The starting design was a nanobody directed at a bacterial DUF2314 domain-containing protein.

Starting nanobody: EVQLVESGGGLVQPGGSLRLSCAASGFTSDNYILSWVRQAPGKGLEWVATISGSDGSTDYVDSVKGRFTISRDNAKKSLYLQMNSLRAEDTAVYYCARIIGPINYIIYRGQGTLVTVSS

Target: MDDNKEKKQTIFYIEQNKKMREANLKAQETFNFFWRELYWEARRIVPAHDFAMIKVAFTQQFAEKKEPTVEHMWVNNLNFDGAYITGELVNEPHQLTNVSKGDLVTKKINEIGDWMLSIQEKTYGGFTIHAMRSEMDALEREKHDNAWGLNFGDFDDILLVYQQKEHPENLIEHPMSKNMGDNLRSFIKENPNELTVQDENGLSLLHREAIAGNVTTIEILLELGADKNIKSKTNKTALDYAQELNWQLIEKILN

Predicted starting complex, target first:
């Protein structure tokens, strides 16, 4: 067998693994945009999302096998407290017996493999799907996309936020943060205790808005007297969460 | 806004036939995958049949193979389920649903139409 053919096949497999790892890292690095959108979806009266999911790896060591069995599966019904993502397993495992469809799942951002959502039939994220699509020819990609029944768009132009092309400023701040500013002011004036109330994780409204990256909302809350020094049950301020999630403008505002 | 509206349900005797229809609106392309799912009284949702928007390929749960036929008219944006040789166990609320193919996840479904098979 030709040594060059064997070396070329090995390089090809290494390149595919590298692309997939880069997709996983990109998904982790951009999770803050995904949560910001989910944060606002939970506050909409009329739902806008077609779906919203993360992809995670599940493992099980079987006694007869040397290596753990791994399945990558999707999780929906997501919540995020600034540290942990919670949701429900969408798939039935193919081989694993230690998890089932509908099971509650808790993961950190660095444990996800991907995230994806859809609004008005456009997809956002899906970095691992796009990594696979980039290795397909046009006919193979069409068959792949048709089998999903989704519109993935260009694998070289993965969208992070709604209306990114028309409104690139949405990368900086969600439009609802500005649009709901007056409603927020009225709500706090009618309910001033909401500036200090903490949820079951010790998160104040200021914490939750910092986790979600809502710049104008943070500015309004501070204007109305929110205490930026309130600490969560894990001893973190709103600034700590903004730093961990790389919300740079909020870091500057809260510093 | 995506809407799926089922119709054609009713009361039918065992061995009889019904044709269910689903009017689909609000989709921007024809590549969406549609399914019929059903819920018998006191039971969970059961997948019945799926049709691909791209090549028209179909798939059915074993209990209805040979008796039910799923079809689609993209020009009318309509989905159909022809149900023949109906049995008492086919009694259910039938829903039209848009799914994600590889994970069979329901993105949207309609309000449903009731099919009762009784003598």
């Amino acid at each position: 067998m030709d040594d060059n053919k064997e070396k070329k096949q090995t390089i090809f497999y290494i390149e595919q693994n590298k692309k997939m790892r880069e997709a996983n890292l990109k998904a982790q690095e951009t999770f803050n945009f995904f949560w910001r959108e989910l944060y606002w979806e939970a506050r909409r009266i009329v739902p806008a999302h077609d779906f919203a999911m993360i992809k995670v790896a599940f493992t099980q060591q079987f006694a007869e096998k040397k290596e753990p069995t791994v399945e990558h599966m999707w999780v929906n019904n997501l919540n995020f407290d600034g540290a942990y993502i919670t949701g429900e397993l969408v798939n039935e495992p193919h081989q694993l017996t230690n998890v089932s469809k509908g099971d509650l799942v808790t993961k950190k951002i660095n444990e996800i493999g991907d995230w994806m959502l859809s609004i008005q039939e456009k997809t956002y994220g899906g970095f691992t799907i796009h990594a696979m699509r980039s290795e397909m020819d046009a006919l193979e990609r069409e068959k792949h996309d048709n089998a999903w029944g989704l519109n993935f768009g260009d694998f070289d132009d993965i969208l992070l936020v709604y209306q990114q092309k028309e409104h690139p400023e949405n990368l900086i701040e969600h439009p609802m943060s500005k649009n709901m500013g007056d409603n927020l002011r009225s709500f706090i004036k009618e309910n001033p205790n909401e500036l200090t109330v903490q949820d079951e994780n010790g998160l104040s409204l200021l914490h939750r808005e910092a986790i979600a990256g809502n710049v104008t909302t943070i500015e309004i809350l501070l204007e109305l007297g929110a205490d930026k020094n309130i600490k969560s049950k894990t001893n973190k301020t709103a600034l700590d969460y903004a730093q961990e999630l790389n919300w740079q403008l909020i870091e500057k505002i809260l510093n | 806004e995506v809407q799926l509206v089922e119709s054609g349900g009713g009361l039918v005797q065992p061995g009889g036939s019904l044709r269910l229809s689903c009017a689909a609106s609000g989709f921007t392309s024809d590549n969406y995958i549609l399914s019929w799912v059903r819920q018998a009284p006191g039971k969970g949702l059961e997948w019945v049949a799926t049709i691909s928007g791209s090549d028209g390929s179909t798939d059915y749960v074993d209990s209805v193979k040979g008796r039910f036929t799923i079809s689609r008219d993209n020009a009318k944006k309509s989905l159909y389920l022809q149900m023949n040789s109906l049995r008492a166990e086919d009694t259910a609320v039938y829903y039209c649903a848009r799914i994600i193919g590889p994970i069979n996840y329901i993105i949207y479904r309609g309000q449903g139409t009731l099919v009762t098979v009784s003598s």

Residues are numbered sequentially along each chain, not by an antibody scheme. All structures and effects on binding were computed predictions, not measurements.

The binder's CDR3 loop lay across a largely hydrophobic patch formed by target Phe51, Met53, Trp74, Val90 and Trp148. Its CDR1 loop met target Glu121, Gly149 and Leu150, while CDR2 touched target Asn146. This design was the first template, the running best against which a mutant was compared.

## Mutant 1: Ile103→Pro

Binder Ile103, in CDR3, rested against target Met53, Trp74 and Asn91. With proline there, the mutant ranked far lower and could not be placed reliably on the target. Proline probably lacked the reach to cover this surface, and it may also have distorted the loop.

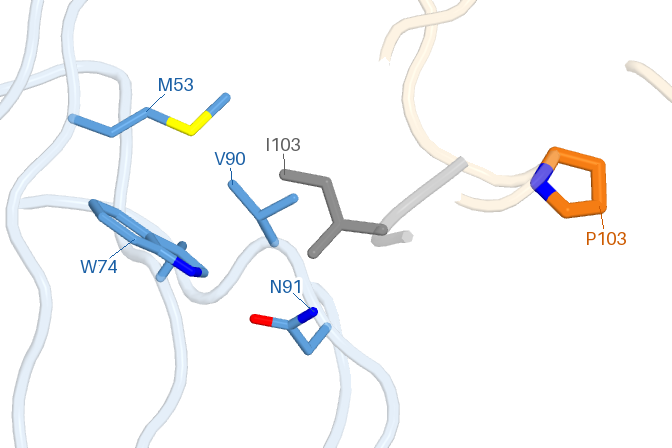
Ile103→Pro laid onto the template's pose, with the old side chain gray, the new one orange, and target Met53, Trp74, Val90 and Asn91 blue. Here and below, any dashes link polar atoms that lie close in one sampled model; only those that persist from model to model count as bonds in the text.

## Mutant 2: Ile33→Leu + Arg98→Asn

Ile33 in CDR1 touched target Gly149, whose backbone accepted a hydrogen bond from Arg98 in CDR3. Computed binding went down sharply, and no dependable complex emerged. Asparagine may have been too short to keep the bond, although the leucine could also have been responsible.

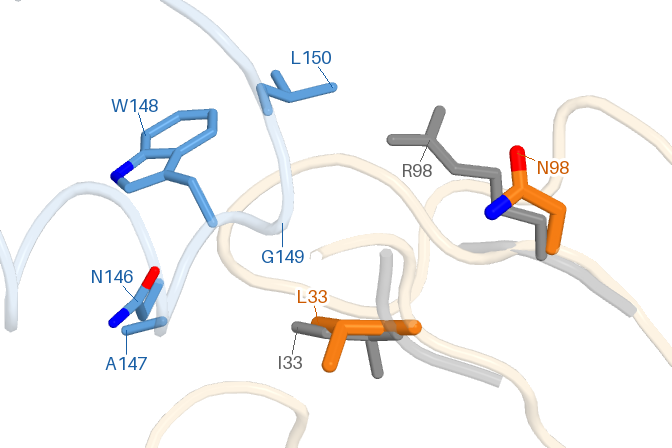
Ile33→Leu + Arg98→Asn on the template's pose, beside target Asn146 through Leu150.

## Mutant 3: Asn31→Arg + Ser52→Thr

Asn31 in CDR1 hydrogen-bonded to the backbone of target Leu150, whereas Ser52 in CDR2 had no lasting contact. The mutant ranked higher and became the template.

Arg31 formed a salt bridge with target Glu142, hydrogen-bonded to Asn146 and Asn151, and lay along Asp145, Gly149 and Leu150. Its long, positive side chain plausibly suited this acidic helix. Thr52 stayed out of contact, making arginine the likelier contributor, though the edits were not separated.

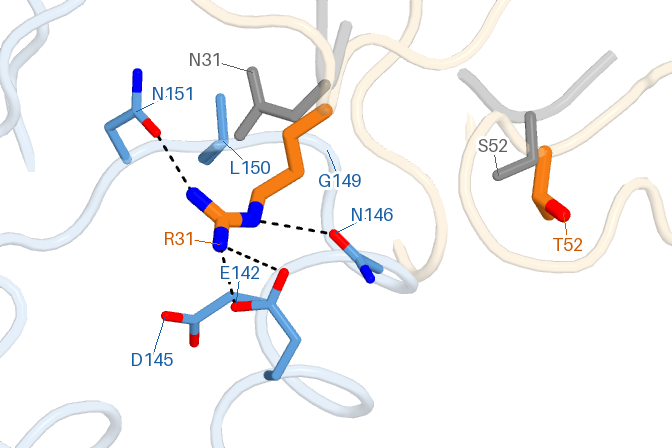
Asn31→Arg + Ser52→Thr with target Glu142, Asp145, Asn146 and Asn151.

## Mutant 4: Ser29→Phe + Ile107→Val

In the new template, Ser29 of CDR1 hydrogen-bonded to target Asn151, and Ile107 of CDR3 leaned on target Asp50 and Phe51. The pair was expected to hurt binding greatly, and the binder's position became uncertain. Phenylalanine's bulk and lack of a hydroxyl offered one explanation, and valine's shorter reach another.

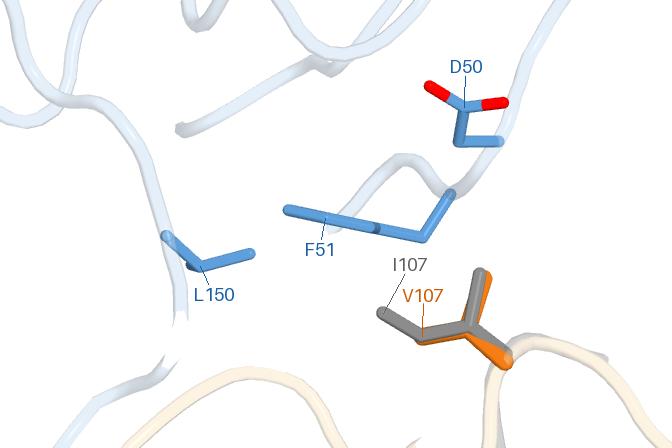
Ile107→Val on the template's pose, near target Asp50, Phe51 and Leu150.

## Mutant 5: Arg31→Lys + Ile33→Ala

Binder Arg31 bonded to target Glu142, Asn146 and Asn151, while binder Ile33 now covered target Ala147, Trp148 and Gly149. This mutant ranked far lower, with no trustworthy pose. Lysine kept the charge but perhaps could not reproduce arginine's spread of hydrogen bonds, and alanine may have left a gap in the packing.

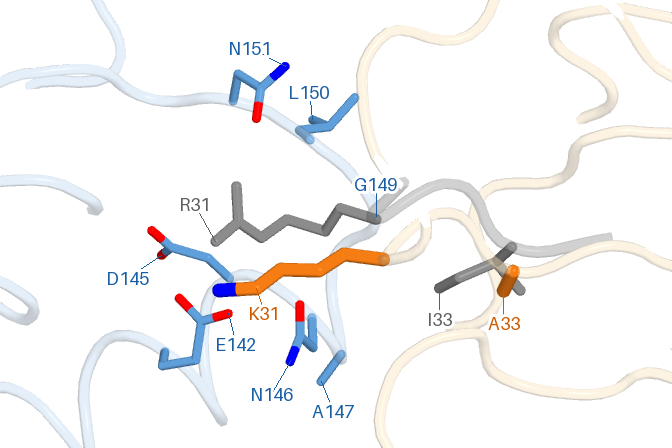
Arg31→Lys + Ile33→Ala on the template's pose, with target Glu142, Asn146, Ala147, Gly149 and Asn151.

## Mutant 6: Ser29→Leu

This lone edit replaced the serine that hydrogen-bonded to target Asn151. Computed binding fell steeply, and the complex was poorly defined. A bulky nonpolar residue at position 29 was thus damaging by itself, suggesting that the site needed something small and polar, and that Phe29 could have accounted for mutant 4.

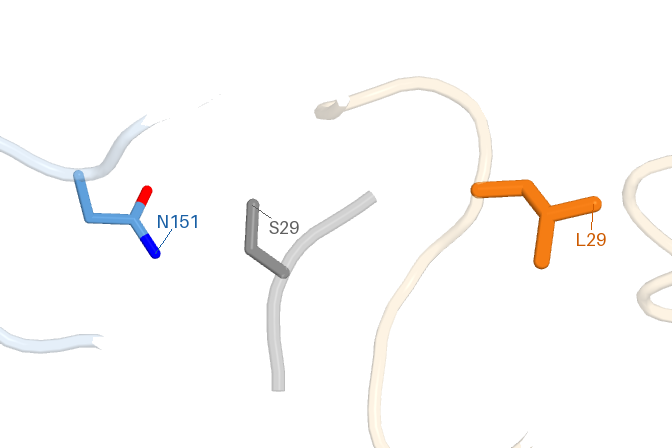
Ser29→Leu on the template's pose, beside target Asn151.

## Mutant 7: Phe27→Asp + Tyr105→Val

Phe27 in CDR1 only grazed target Glu121, and Tyr105 in CDR3 lay against target Met53 and Val90. The mutant ranked lower and was set aside.

Asp27 brushed target Gln120, and Val105 kept only target Val90. Binder Arg98 gained a salt bridge to target Asp50, among other new contacts, but binder Thr28 lost its bonds to target Glu121 and binder Arg31 its bridge to target Glu142. A negative charge near Glu121 may have displaced CDR1, though the valine's share was unknown.

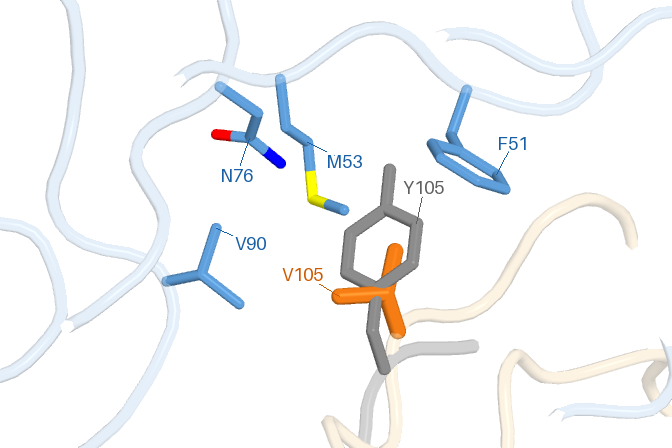
Tyr105→Val with target Phe51, Met53, Asn76 and Val90.

## Mutant 8: Pro102→Met

Pro102 in CDR3 sat against target Trp148. Methionine was expected to help binding, and the edit joined the template.

Met102 packed against target Ala147 and Trp148 and made a backbone-to-backbone hydrogen bond with Ala147. Nearby, binder Ile103 exchanged contact with target Val90 for Met53. Proline has no amide hydrogen to donate, so the benefit may have come from the backbone as much as from the new side chain.

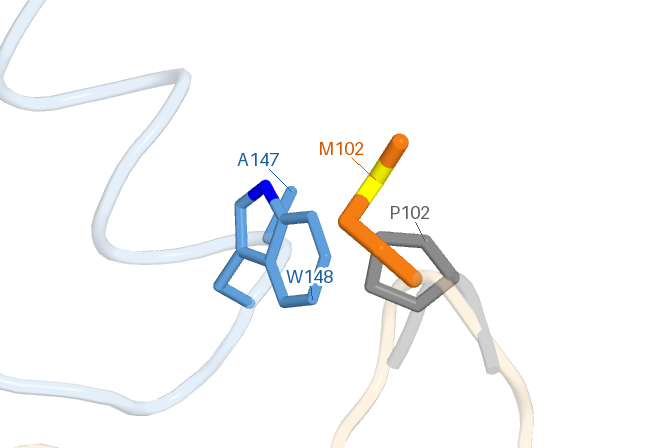
Pro102→Met with target Ala147 and Trp148.

## Mutant 9: Thr28→Asn + Arg98→Tyr

Thr28 in CDR1 hydrogen-bonded to target Glu121 through both backbone and side chain. Binder Arg98 now formed a salt bridge with that glutamate and still bonded to target Gly149. Computed binding went far down, leaving no credible pose. Losing a positive charge beside an acidic surface was a plausible cause, but either edit could have contributed.

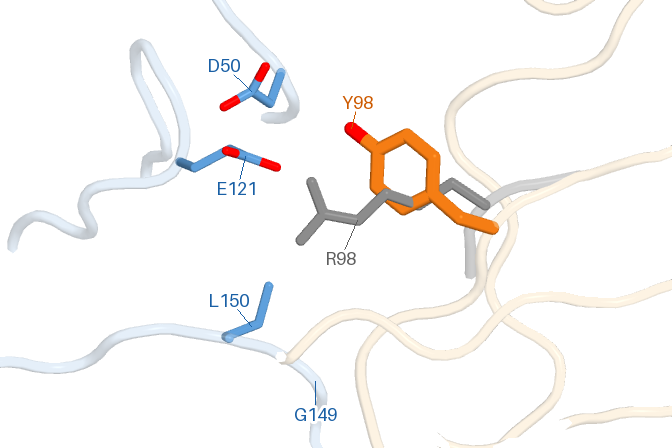
Arg98→Tyr on the template's pose, with target Asp50, Glu121, Gly149 and Leu150.

## Mutant 10: Phe27→Pro + Ser29→Asn + Tyr32→Arg

All three edits lay in CDR1. Phe27 rested on target Glu121, Ser29 bonded to target Glu121 and Asn151, and Tyr32 skimmed target Glu121 and Gly149. The mutant ranked far lower and found no settled position. Proline may have reshaped the loop, or asparagine may have crowded the serine's site; the three effects could not be disentangled.

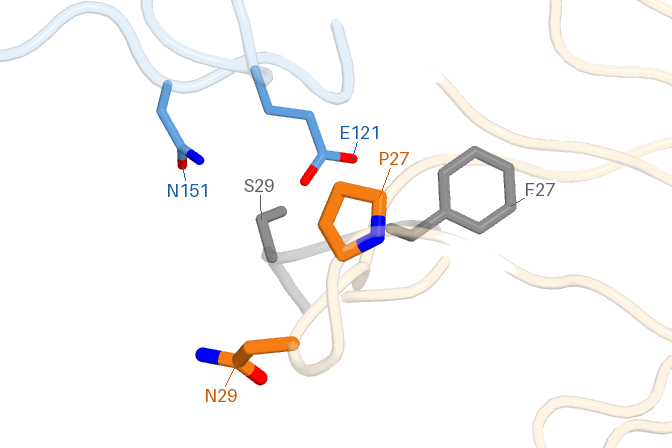
Phe27→Pro + Ser29→Asn on the template's pose, with target Glu121 and Asn151.

## Mutant 11: Arg31→Asn + Met102→Pro

These edits restored two starting residues. Binder Arg31 had engaged target Glu142, Asn146 and Asn151, and binder Met102 had held target Ala147 and Trp148. The reversal was expected to hurt badly, and its pose was unreliable. Only Thr52 still distinguished this sequence from the start, which supported the inference that the earlier gains depended on Arg31 and Met102.

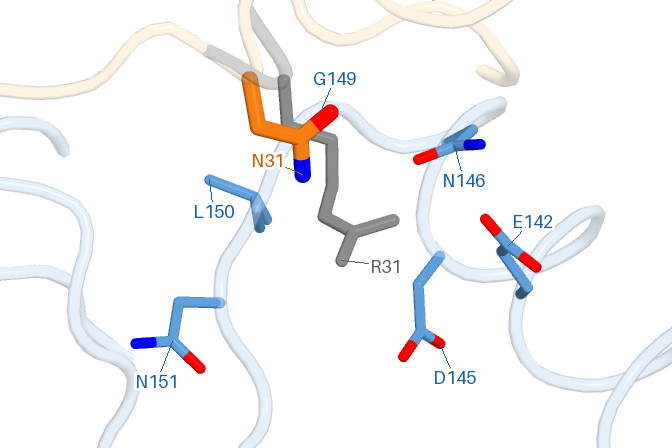
Arg31→Asn with target Glu142, Asp145, Asn146 and Asn151.

## Mutant 12: Ile103→Leu + Ile107→Val

Binder Ile103 contacted target Met53, Trp74 and Trp148, and binder Ile107 contacted target Asp50 and Phe51. Computed binding went up, and both edits were carried forward.

Each new residue kept those partners, and Leu103 added a backbone hydrogen bond to target Asn91, although binder Thr28 and Ser29 lost their bonds to target Glu121. Leucine's different branching may have let CDR3 settle more comfortably. Valine was tolerated here, pointing again to Phe29 as the problem in mutant 4.

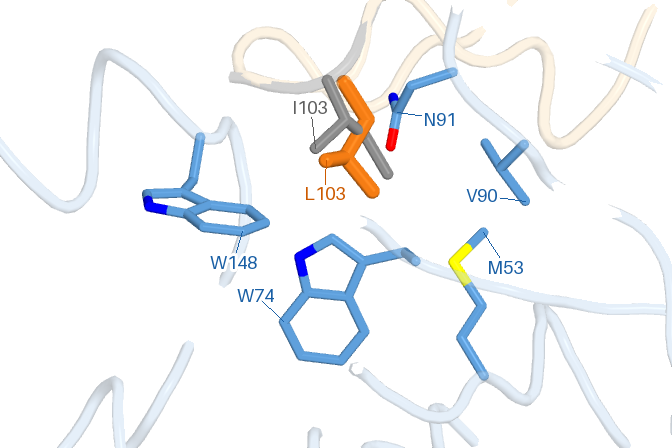
Ile103→Leu with target Met53, Trp74, Val90, Asn91 and Trp148.

## Mutant 13: Ser54→Gly + Tyr105→Leu + Tyr108→Leu

Ser54 in CDR2 touched target Asn146. In CDR3, Tyr105 lay on target Met53 and Val90 and hydrogen-bonded to Asn76, while Tyr108 packed against and bonded to target Asp50. The mutant ranked higher and became the template.

Gly54 scarcely reached target Asn146, Leu105 retained only target Val90, and Leu108 had no persistent partner. These local losses did not explain the gain. Elsewhere, binder Thr28 and Ser29 bonded to target Glu121 again, while binder Arg98 released target Glu121 and Gly149. The smaller residues may together have allowed the binder to reseat.

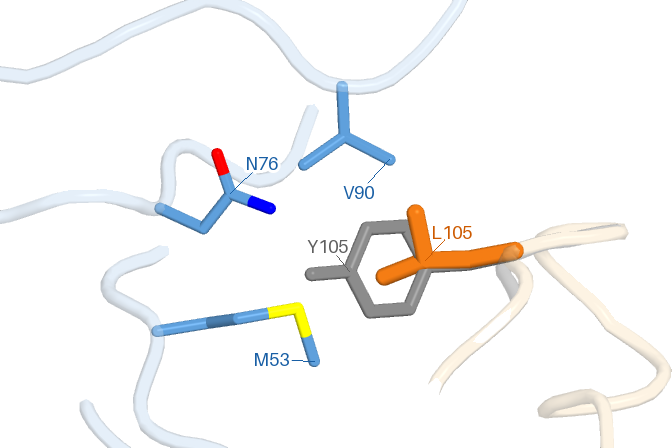
Tyr105→Leu with target Met53, Asn76 and Val90.

## Mutant 14: Thr28→Tyr + Gly101→Lys

Binder Thr28 hydrogen-bonded to target Glu121, and Gly101 in CDR3 paired its backbone with that of target Trp148. Computed binding went down, so the template stood.

Tyr28 made no stable contact, and Lys101 merely brushed target Ala147. Hydrogen bonds from binder Ser29 to target Asn151 and from binder Arg31 to target Asn146 also disappeared. Either larger side chain may have prevented the close approach that these bonds required.

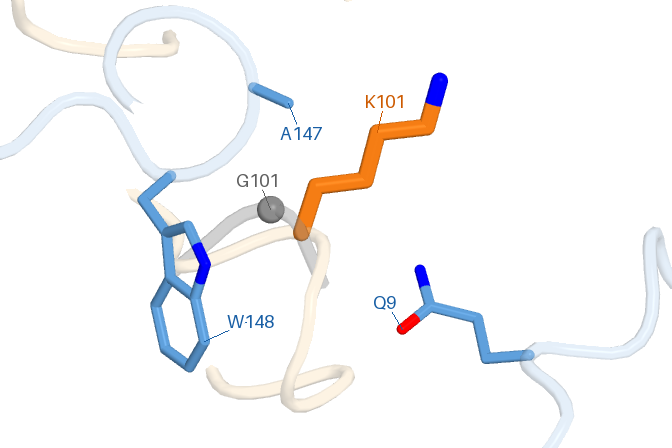
Gly101→Lys with target Gln9, Ala147 and Trp148.

## The resulting design

Mutant 13 was the best design overall, ranking far higher than the start, with a confidently predicted interface. It carried Asn31→Arg + Ser52→Thr + Ser54→Gly + Pro102→Met + Ile103→Leu + Tyr105→Leu + Ile107→Val + Tyr108→Leu.

Final nanobody: EVQLVESGGGLVQPGGSLRLSCAASGFTSDRYILSWVRQAPGKGLEWVATITGGDGSTDYVDSVKGRFTISRDNAKKSLYLQMNSLRAEDTAVYYCARIIGMLNLIVLRGQGTLVTVSS

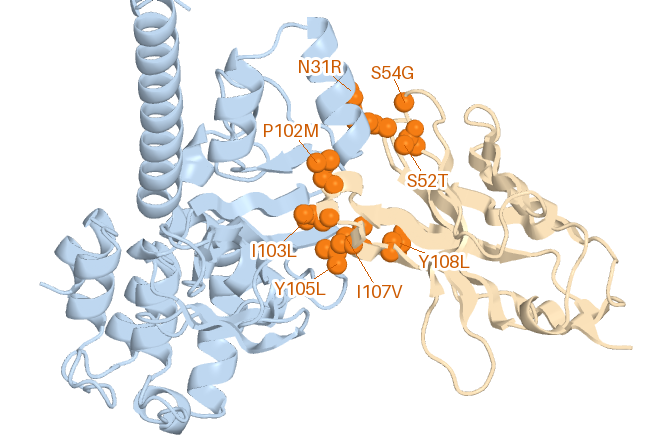
The final complex, with the target pale blue, the binder pale orange, and side chains that differ from the start as orange spheres.

Against this target, the predictions favored a polar CDR1 and a mostly hydrophobic CDR3. In CDR1, that meant small hydroxyl-bearing residues at 28 and 29 facing target Glu121 and Asn151, and arginine at 31 reaching target Glu142. In CDR3, it meant nonpolar side chains at 100, 102 and 103 around target Trp148, with glycine at 101 and a free backbone amide at 102 for main-chain pairing. Modest aliphatic residues sufficed at 105 and 107, against target Val90 and Phe51, and the tyrosines at 105 and 108 were dispensable. Binder Ile33 and Arg98, the latter finally bridged to target Asp50, seemed worth keeping.

The predictions argued most directly against proline at 102 or 103 and a bulky nonpolar residue at 29. On the less certain evidence of combined edits, they also disfavored an acid at 27, large side chains at 28 or 101, and the loss of either interface arginine.